Our target was a sulfite reductase from Desulfobacter sp., possibly just one domain of it: MPEVEFGGESFTVDEDGFIDSYDNWSDNWVNHVKGVEGIEELTDEHRLVIKILQEYYEKNGIAPMVRVLCKVTGFKLKHIYELFPSGPGKGACKMAGLPKPTGCV

Our starting binder was an antibody Fv: VH: DVQLQESGPGLVKPSQSLSLTCTVTGYSITGPSSWNWIRQFPGNELEWMGYISNNGNTYYNPSLKSRISITRDTSKNQFFLQLNPVTTEDTATYYCARMWKATKDLDYWGQGTLVTVSA VL: DIKMTQSPSLMSASPGEKVTMTCSASSSITNVYWYQQKPRSSPKPWIYLTSFLASGVPARFSGSGSGTSYSLTISSMEAEDAATYYCQQSSSYPFTFGAGTKLEIK

Backbone model:
Amino acid sequence: MPEVEFGGESFTVDEDGFIDSYDNWSDNWVNHVKGVEGIEELTDEHRLVIKILQEYYEKNGIAPMVRVLCKVTGFKLKHIYELFPSGPGKGACKMAGLPKPTGCV
Amino acid sequence: DVQLQESGPGLVKPSQSLSLTCTVTGYSITGPSSWNWIRQFPGNELEWMGYISNNGNTYYNPSLKSRISITRDTSKNQFFLQLNPVTTEDTATYYCARMWKATKDLDYWGQGTLVTVSA
Amino acid sequence: DIKMTQSPSLMSASPGEKVTMTCSASSSITNVYWYQQKPRSSPKPWIYLTSFLASGVPARFSGSGSGTSYSLTISSMEAEDAATYYCQQSSSYPFTFGAGTKLEIK
């Protein structure tokens, strides 16, 4: 499997760039995906989305559906795309360290 | 439902060791969180004592430096505080709490356990 | 260590009044976190990342600020809001709390 290095830390990723194990998530992973997404600044809204995704995933074993993410954050889908250019699945779920799930698309 | 519960002796003699257990239910301590001990003194002042991360790495308040140890048992979903030696100034209510790494908030707290250090 | 200074230490408000309490940091921090504590209870998460309400917190609460100056506001005081409020920073080790603002209902 491919490996990615950031901040002196190595990550094993799948062919789509998702981290191989959620338990390996770290601030360096977040900053790696920030660069891949072309995000200039990580904001508190980014951190809110990451927390909601991670918390849901840890409780349920799957990512939330987009409508649930929008409801809990209070953000419209358009705003999720403004925060994460690749969207809730390939952007937000990836940054949150979740596996590539069907529920985030 | 995530729940944290502190347990341990309520009375400890000066110069001895304080040992507390936090039992976590409804959430695995191996997720992207750190596991914290916070105490509240009789005058209501709150002090962050330290944490153990999901990777097993620890970070301690320098004020407690050589006296504090935080450990865990992932198979029991528990983490532990040891403070040694204690003085009467360590009398406080001790809380365990989860910090979510992404947002750095202490989002779940236990009920707290009063520890009195007295001869 | 970053010292968190809360003001006032004690305040009272009548039902319906706007309440504002402040939290200053001795050096710049990224965010402040607020906790509500009632007697014989643990602190409850109230506001995180400076401005986001914890689950179950009434919409009359808000948080704001940046750098060294932060505040918690209640748009219209209710009796259930009487409690002690603590601010906390997680930007620098050790994490530190303010001494609290005790809010009483008149």

I'll call the heavy chain HC and the light chain LC, and number each sequentially, without an antibody numbering scheme. The site on the target was mostly helical. It ran from acidic D44 and E45, through R47, L48, I50 and K51, to Q54 and another acidic pair, E55 and E58, with aromatic Y22 and the loop residue W25 alongside.

Each trial made one replacement in the best design so far, the baseline. Every structure and binding outcome here was predicted by computer, and none was measured.

## Trial 1: HC L106F

We began in CDR-H3, and under HC L106F the predicted affinity moved downward. Neither leucine nor phenylalanine kept a steady contact with the target, so the contacts offered no explanation. Perhaps the larger ring disturbed the loop. The leucine stayed.

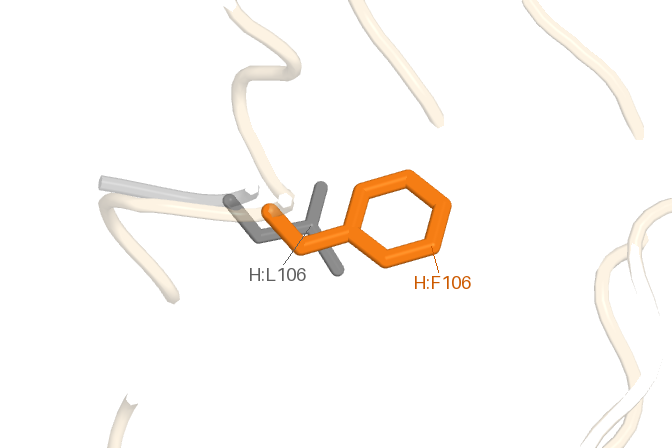
HC L106F, with no target residue near enough to draw; in these close-ups the old side chain is gray, the new one orange and the target blue. These views use one predicted model apiece and draw its polar contacts as dashes; the discussion ignores those that don't recur across predictions.

## Trial 2: LC L49S

Next to the baseline, the LC L49S variant was predicted to bind far worse. This CDR-L2 leucine had rested against target D44, and with serine the complex could no longer be placed reliably. The leucine's nonpolar bulk may have helped seat the light chain, even beside a charged residue. It was retained.

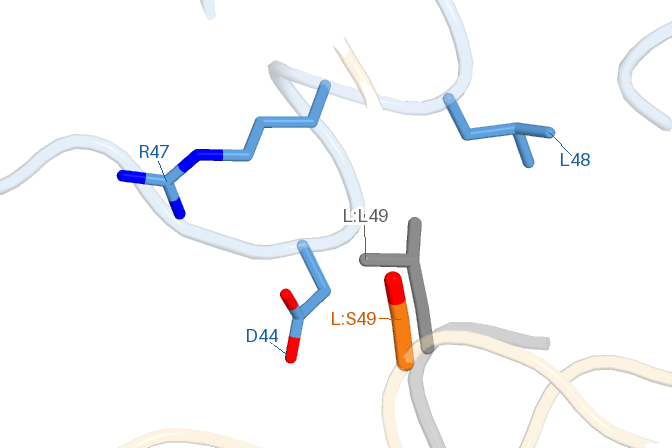
LC L49S with target D44, R47 and L48.

## Trial 3: HC T103S

For HC T103S, the computed strength of binding shrank sharply. In CDR-H3, threonine had lain against target R47 and K51, whereas serine reached only K51. The two differ by just a methyl group, which probably fitted against the hydrocarbon stems of those long, basic side chains. The baseline kept its threonine.

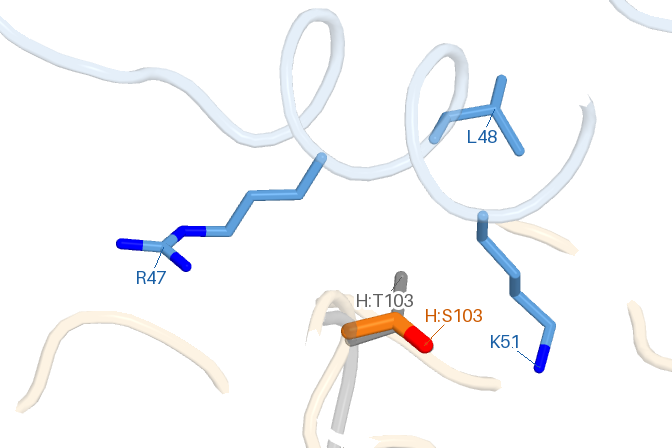
HC T103S with target R47, L48 and K51.

## Trial 4: HC A102V

One position earlier, HC A102V raised the predicted affinity. Alanine had touched target W25 and I50. Valine kept those contacts and extended to R47 and K51, which suggested that its branches filled spare room in a nonpolar hollow. This variant became the baseline.

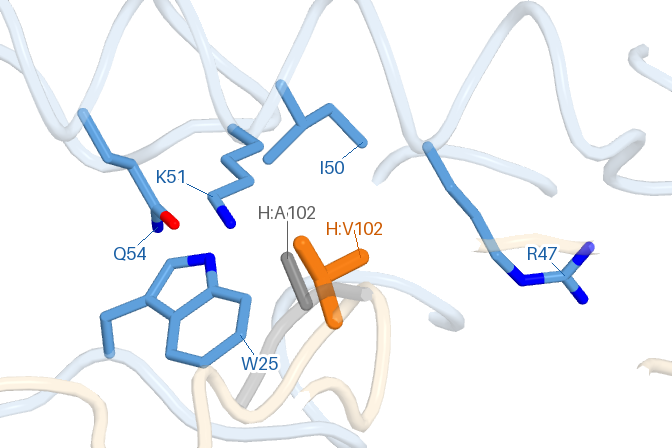
HC A102V with target W25, R47, I50, K51 and Q54.

## Trial 5: HC W100F

HC W100F left the binder about as sticky toward the target as before, in the prediction. The CDR-H3 tryptophan had lain across target K51, Q54 and E55 and made a hydrogen bond to Q54. Phenylalanine covered the same residues without that bond, so the aromatic surface seemed to matter more. With nothing gained, tryptophan stayed.

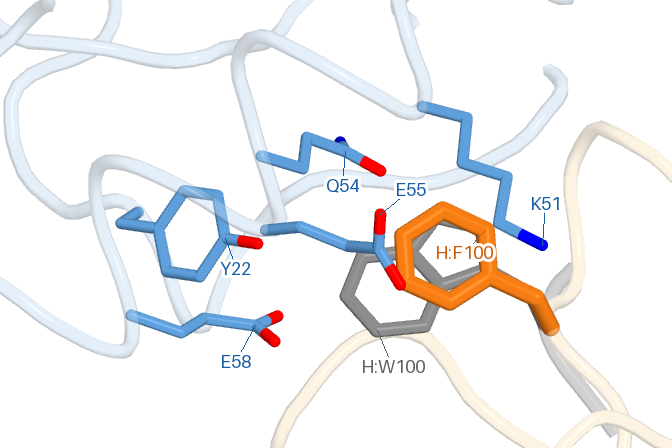
HC W100F with target Y22, K51, Q54, E55 and E58.

## Trial 6: LC N31Y

Under LC N31Y, in CDR-L1, the modelled affinity hardly moved. Asparagine's hydrogen bond to target D44 gave way to tyrosine packing against D44 and R47. Elsewhere, the HC V102 backbone gained a hydrogen bond to target R47, and LC F52 met target E45. Notice that new contacts did not add up to a better design. The replacement was dropped.

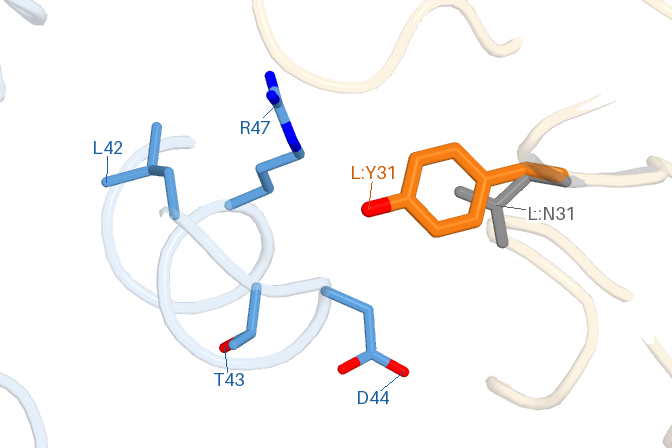
LC N31Y with target L42, T43, D44 and R47.

## Trial 7: HC K101L

Compared with the baseline, HC K101L was expected to bind about equally well. Both side chains leaned on target W25, so this CDR-H3 position apparently had little need of its charge. Hydrogen bonds appeared from HC T30 to target D23 and from HC N54 to the target's W25 backbone, while HC D107 lost its salt bridge to target K51. These shifts may have cancelled out, and the lysine remained.

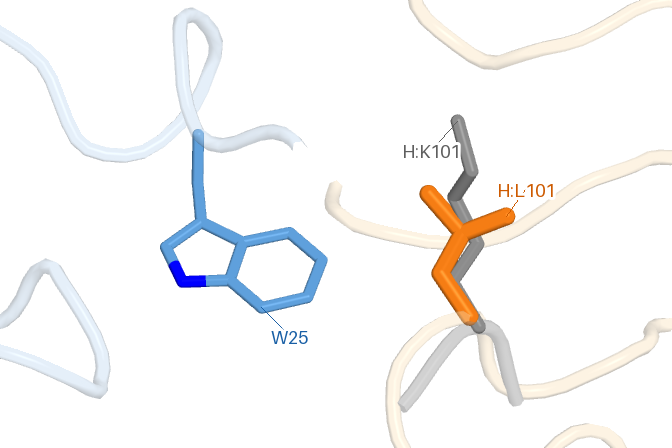
HC K101L with target W25.

## Trial 8: HC D105Q

With HC D105Q, predicted binding weakened. This CDR-H3 aspartate had formed a salt bridge with target K51, which the neutral glutamine only grazed. The bridge from HC D107 to the same lysine went too, hinting that the aspartates held it cooperatively. The baseline was unchanged.

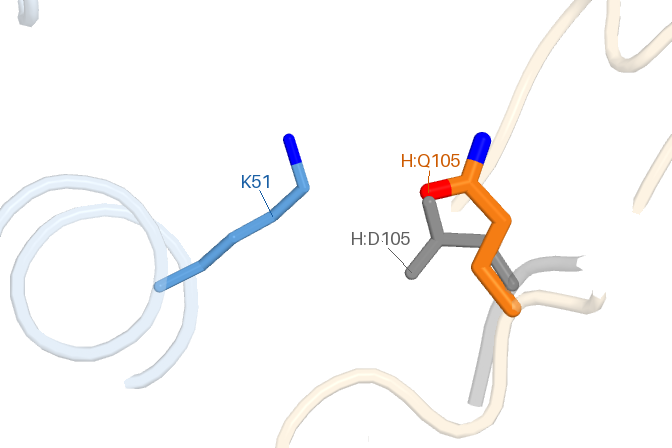
HC D105Q with target K51.

## Trial 9: LC F95L

Over in CDR-L3, LC F95L left the computed affinity roughly level. Neither residue touched the target consistently, and the smaller side chain seemed to be tolerated. It was not carried forward.

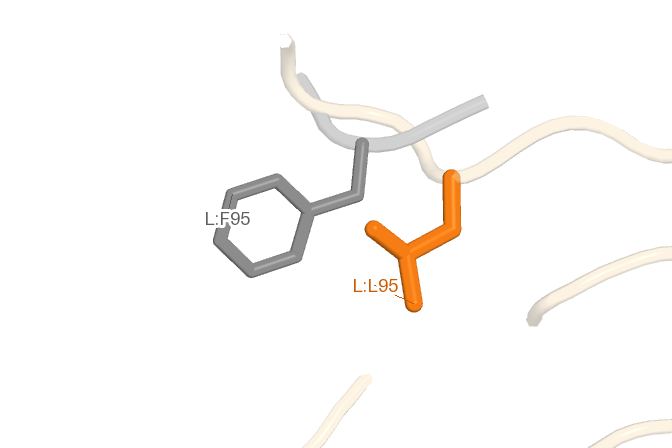
LC F95L, with no target residue close enough to be shown.

## Trial 10: HC D105Y

HC D105Y made the modelled binder much less sticky toward the target. Tyrosine did pack against target K51, but the salt bridges from both HC D105 and HC D107 were gone. A ring against the lysine was apparently a poor substitute for an opposite charge, and the aspartate stayed.

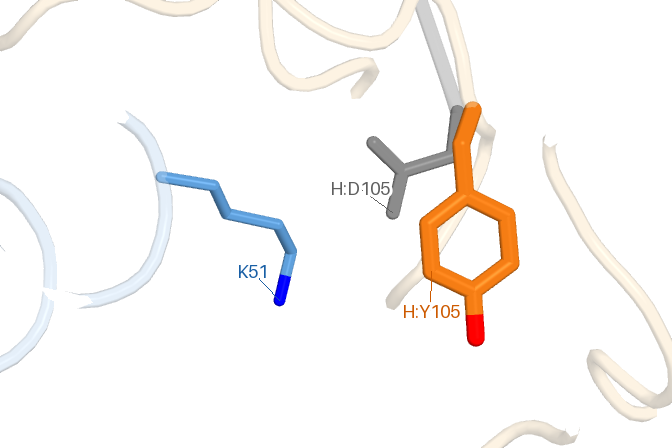
HC D105Y with target K51.

## Trial 11: HC D105K

Under HC D105K, the predicted affinity fell steeply. Where aspartate had paired with target K51, lysine gave no trustworthy binding arrangement at all, plausibly because the positive charges repelled. Neutral, aromatic and basic replacements had now all lost, which pointed to a need for negative charge here. Aspartate was kept again.

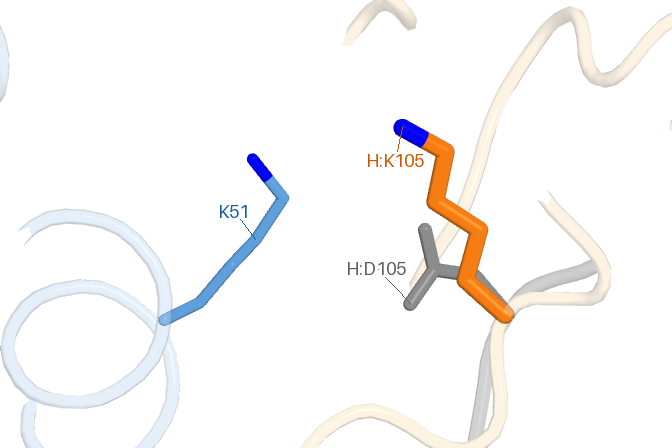
HC D105K with target K51.

## Trial 12: HC G31E

Against the baseline, HC G31E was predicted to bind much worse. This CDR-H1 glycine had made no lasting target contact, but glutamate brought a negative charge close to target D23 and E58. Repulsion was the likely cost, though losing glycine's flexibility could have contributed. The glycine stayed.

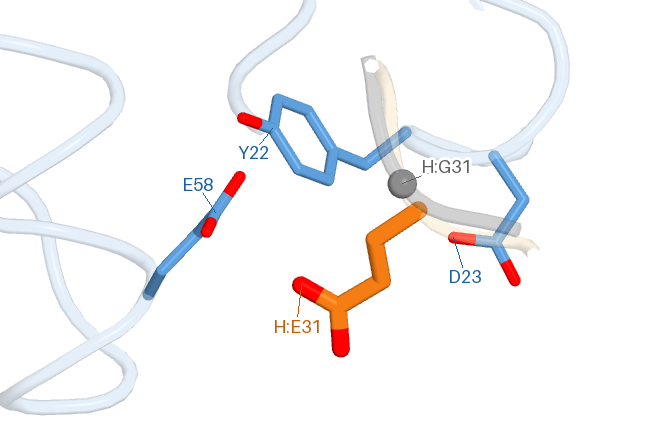
HC G31E with target Y22, D23 and E58.

## Trial 13: HC V102D

For HC V102D, the expected strength of binding dropped a long way. Valine had nestled among target W25, R47, I50 and K51; with aspartate, the docking became uncertain. You might think the basic neighbours would welcome an acid, but burying a charge against tryptophan and isoleucine presumably cost too much. Valine, which had also outdone alanine, remained.

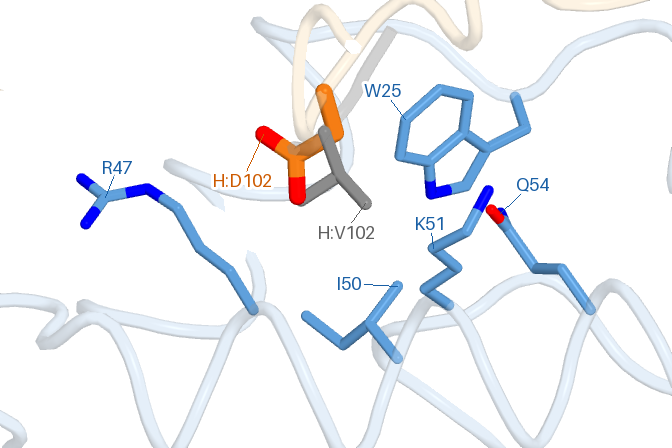
HC V102D with target W25, R47, I50, K51 and Q54.

## Trial 14: HC P32V

Back in CDR-H1, HC P32V lifted the computed affinity. Valine preserved proline's packing against target Y22, W25 and Q54, and its backbone gained a hydrogen bond to target E58. Proline has no backbone NH to donate, so freeing that group may have been the benefit. LC F52 also picked up a contact with target E45. This became the baseline.

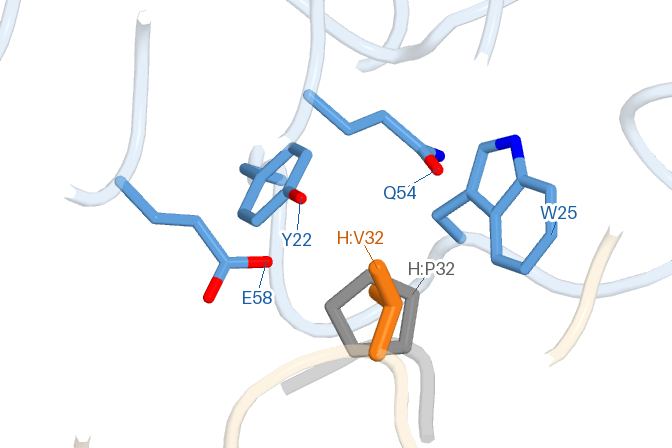
HC P32V with target Y22, W25, Q54 and E58.

## Trial 15: HC Y27H

HC Y27H rendered the binder stickier toward the target, by prediction. Like tyrosine, this CDR-H1 histidine packed against target E58 and hydrogen-bonded to it. Elsewhere, HC R98 came near the like charge of target K51, so the contacts did not explain the gain. The smaller ring may simply have suited the glutamate better. The replacement was kept.

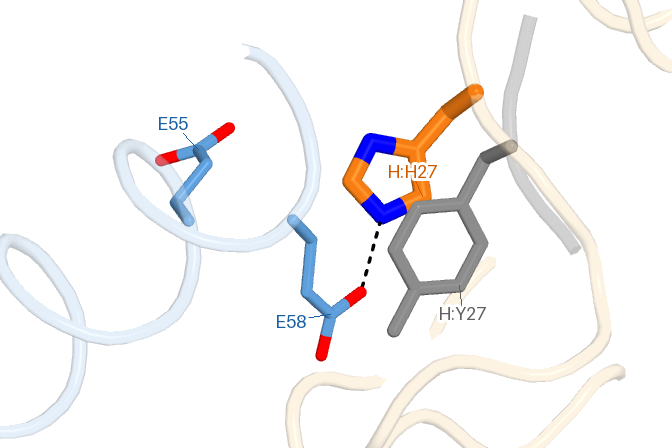
HC Y27H with target E55 and E58.

## What the target wanted

The best design combined HC A102V, P32V and Y27H, and was predicted to bind far better than the start, with a confidently modelled interface.

Its sequence was: VH: DVQLQESGPGLVKPSQSLSLTCTVTGHSITGVSSWNWIRQFPGNELEWMGYISNNGNTYYNPSLKSRISITRDTSKNQFFLQLNPVTTEDTATYYCARMWKVTKDLDYWGQGTLVTVSA VL: DIKMTQSPSLMSASPGEKVTMTCSASSSITNVYWYQQKPRSSPKPWIYLTSFLASGVPARFSGSGSGTSYSLTISSMEAEDAATYYCQQSSSYPFTFGAGTKLEIK

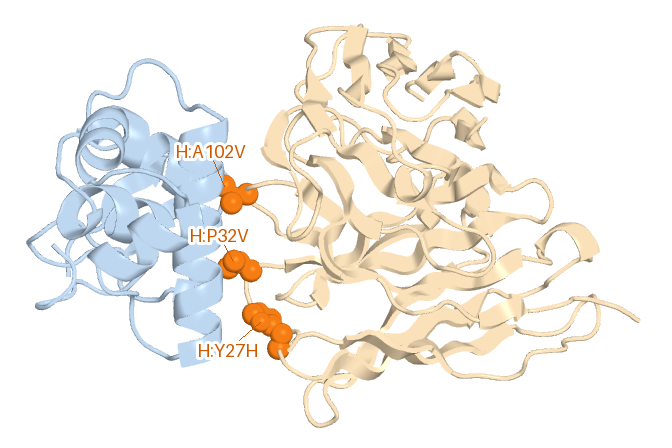
The whole final complex, with the target pale blue, the binder pale orange and the side chains that differ from the start as orange spheres.

So what did the predictions favor? At the centre, they favored compact, branched side chains: valine at HC 102 against target W25 and I50, and threonine at HC 103 against target R47 and K51. Target K51 called for aspartate at HC 105, accompanied by HC D107, while HC R98 paired with target E55, although those last two binder residues were never varied.

In CDR-H1, the predictions favored histidine at HC 27 beside target E58, and valine at HC 32, covering the target's aromatics with its backbone free to bond. LC 49 preferred leucine's bulk against target D44. There was more latitude at HC 100, where either aromatic served, and at HC 101, LC 31 and LC 95.

The things to avoid, in these predictions, were trimming HC 103 or LC 49 to serine, putting an acid at HC 102 or HC 31, giving up the negative charge at HC 105, and enlarging HC 106 to phenylalanine.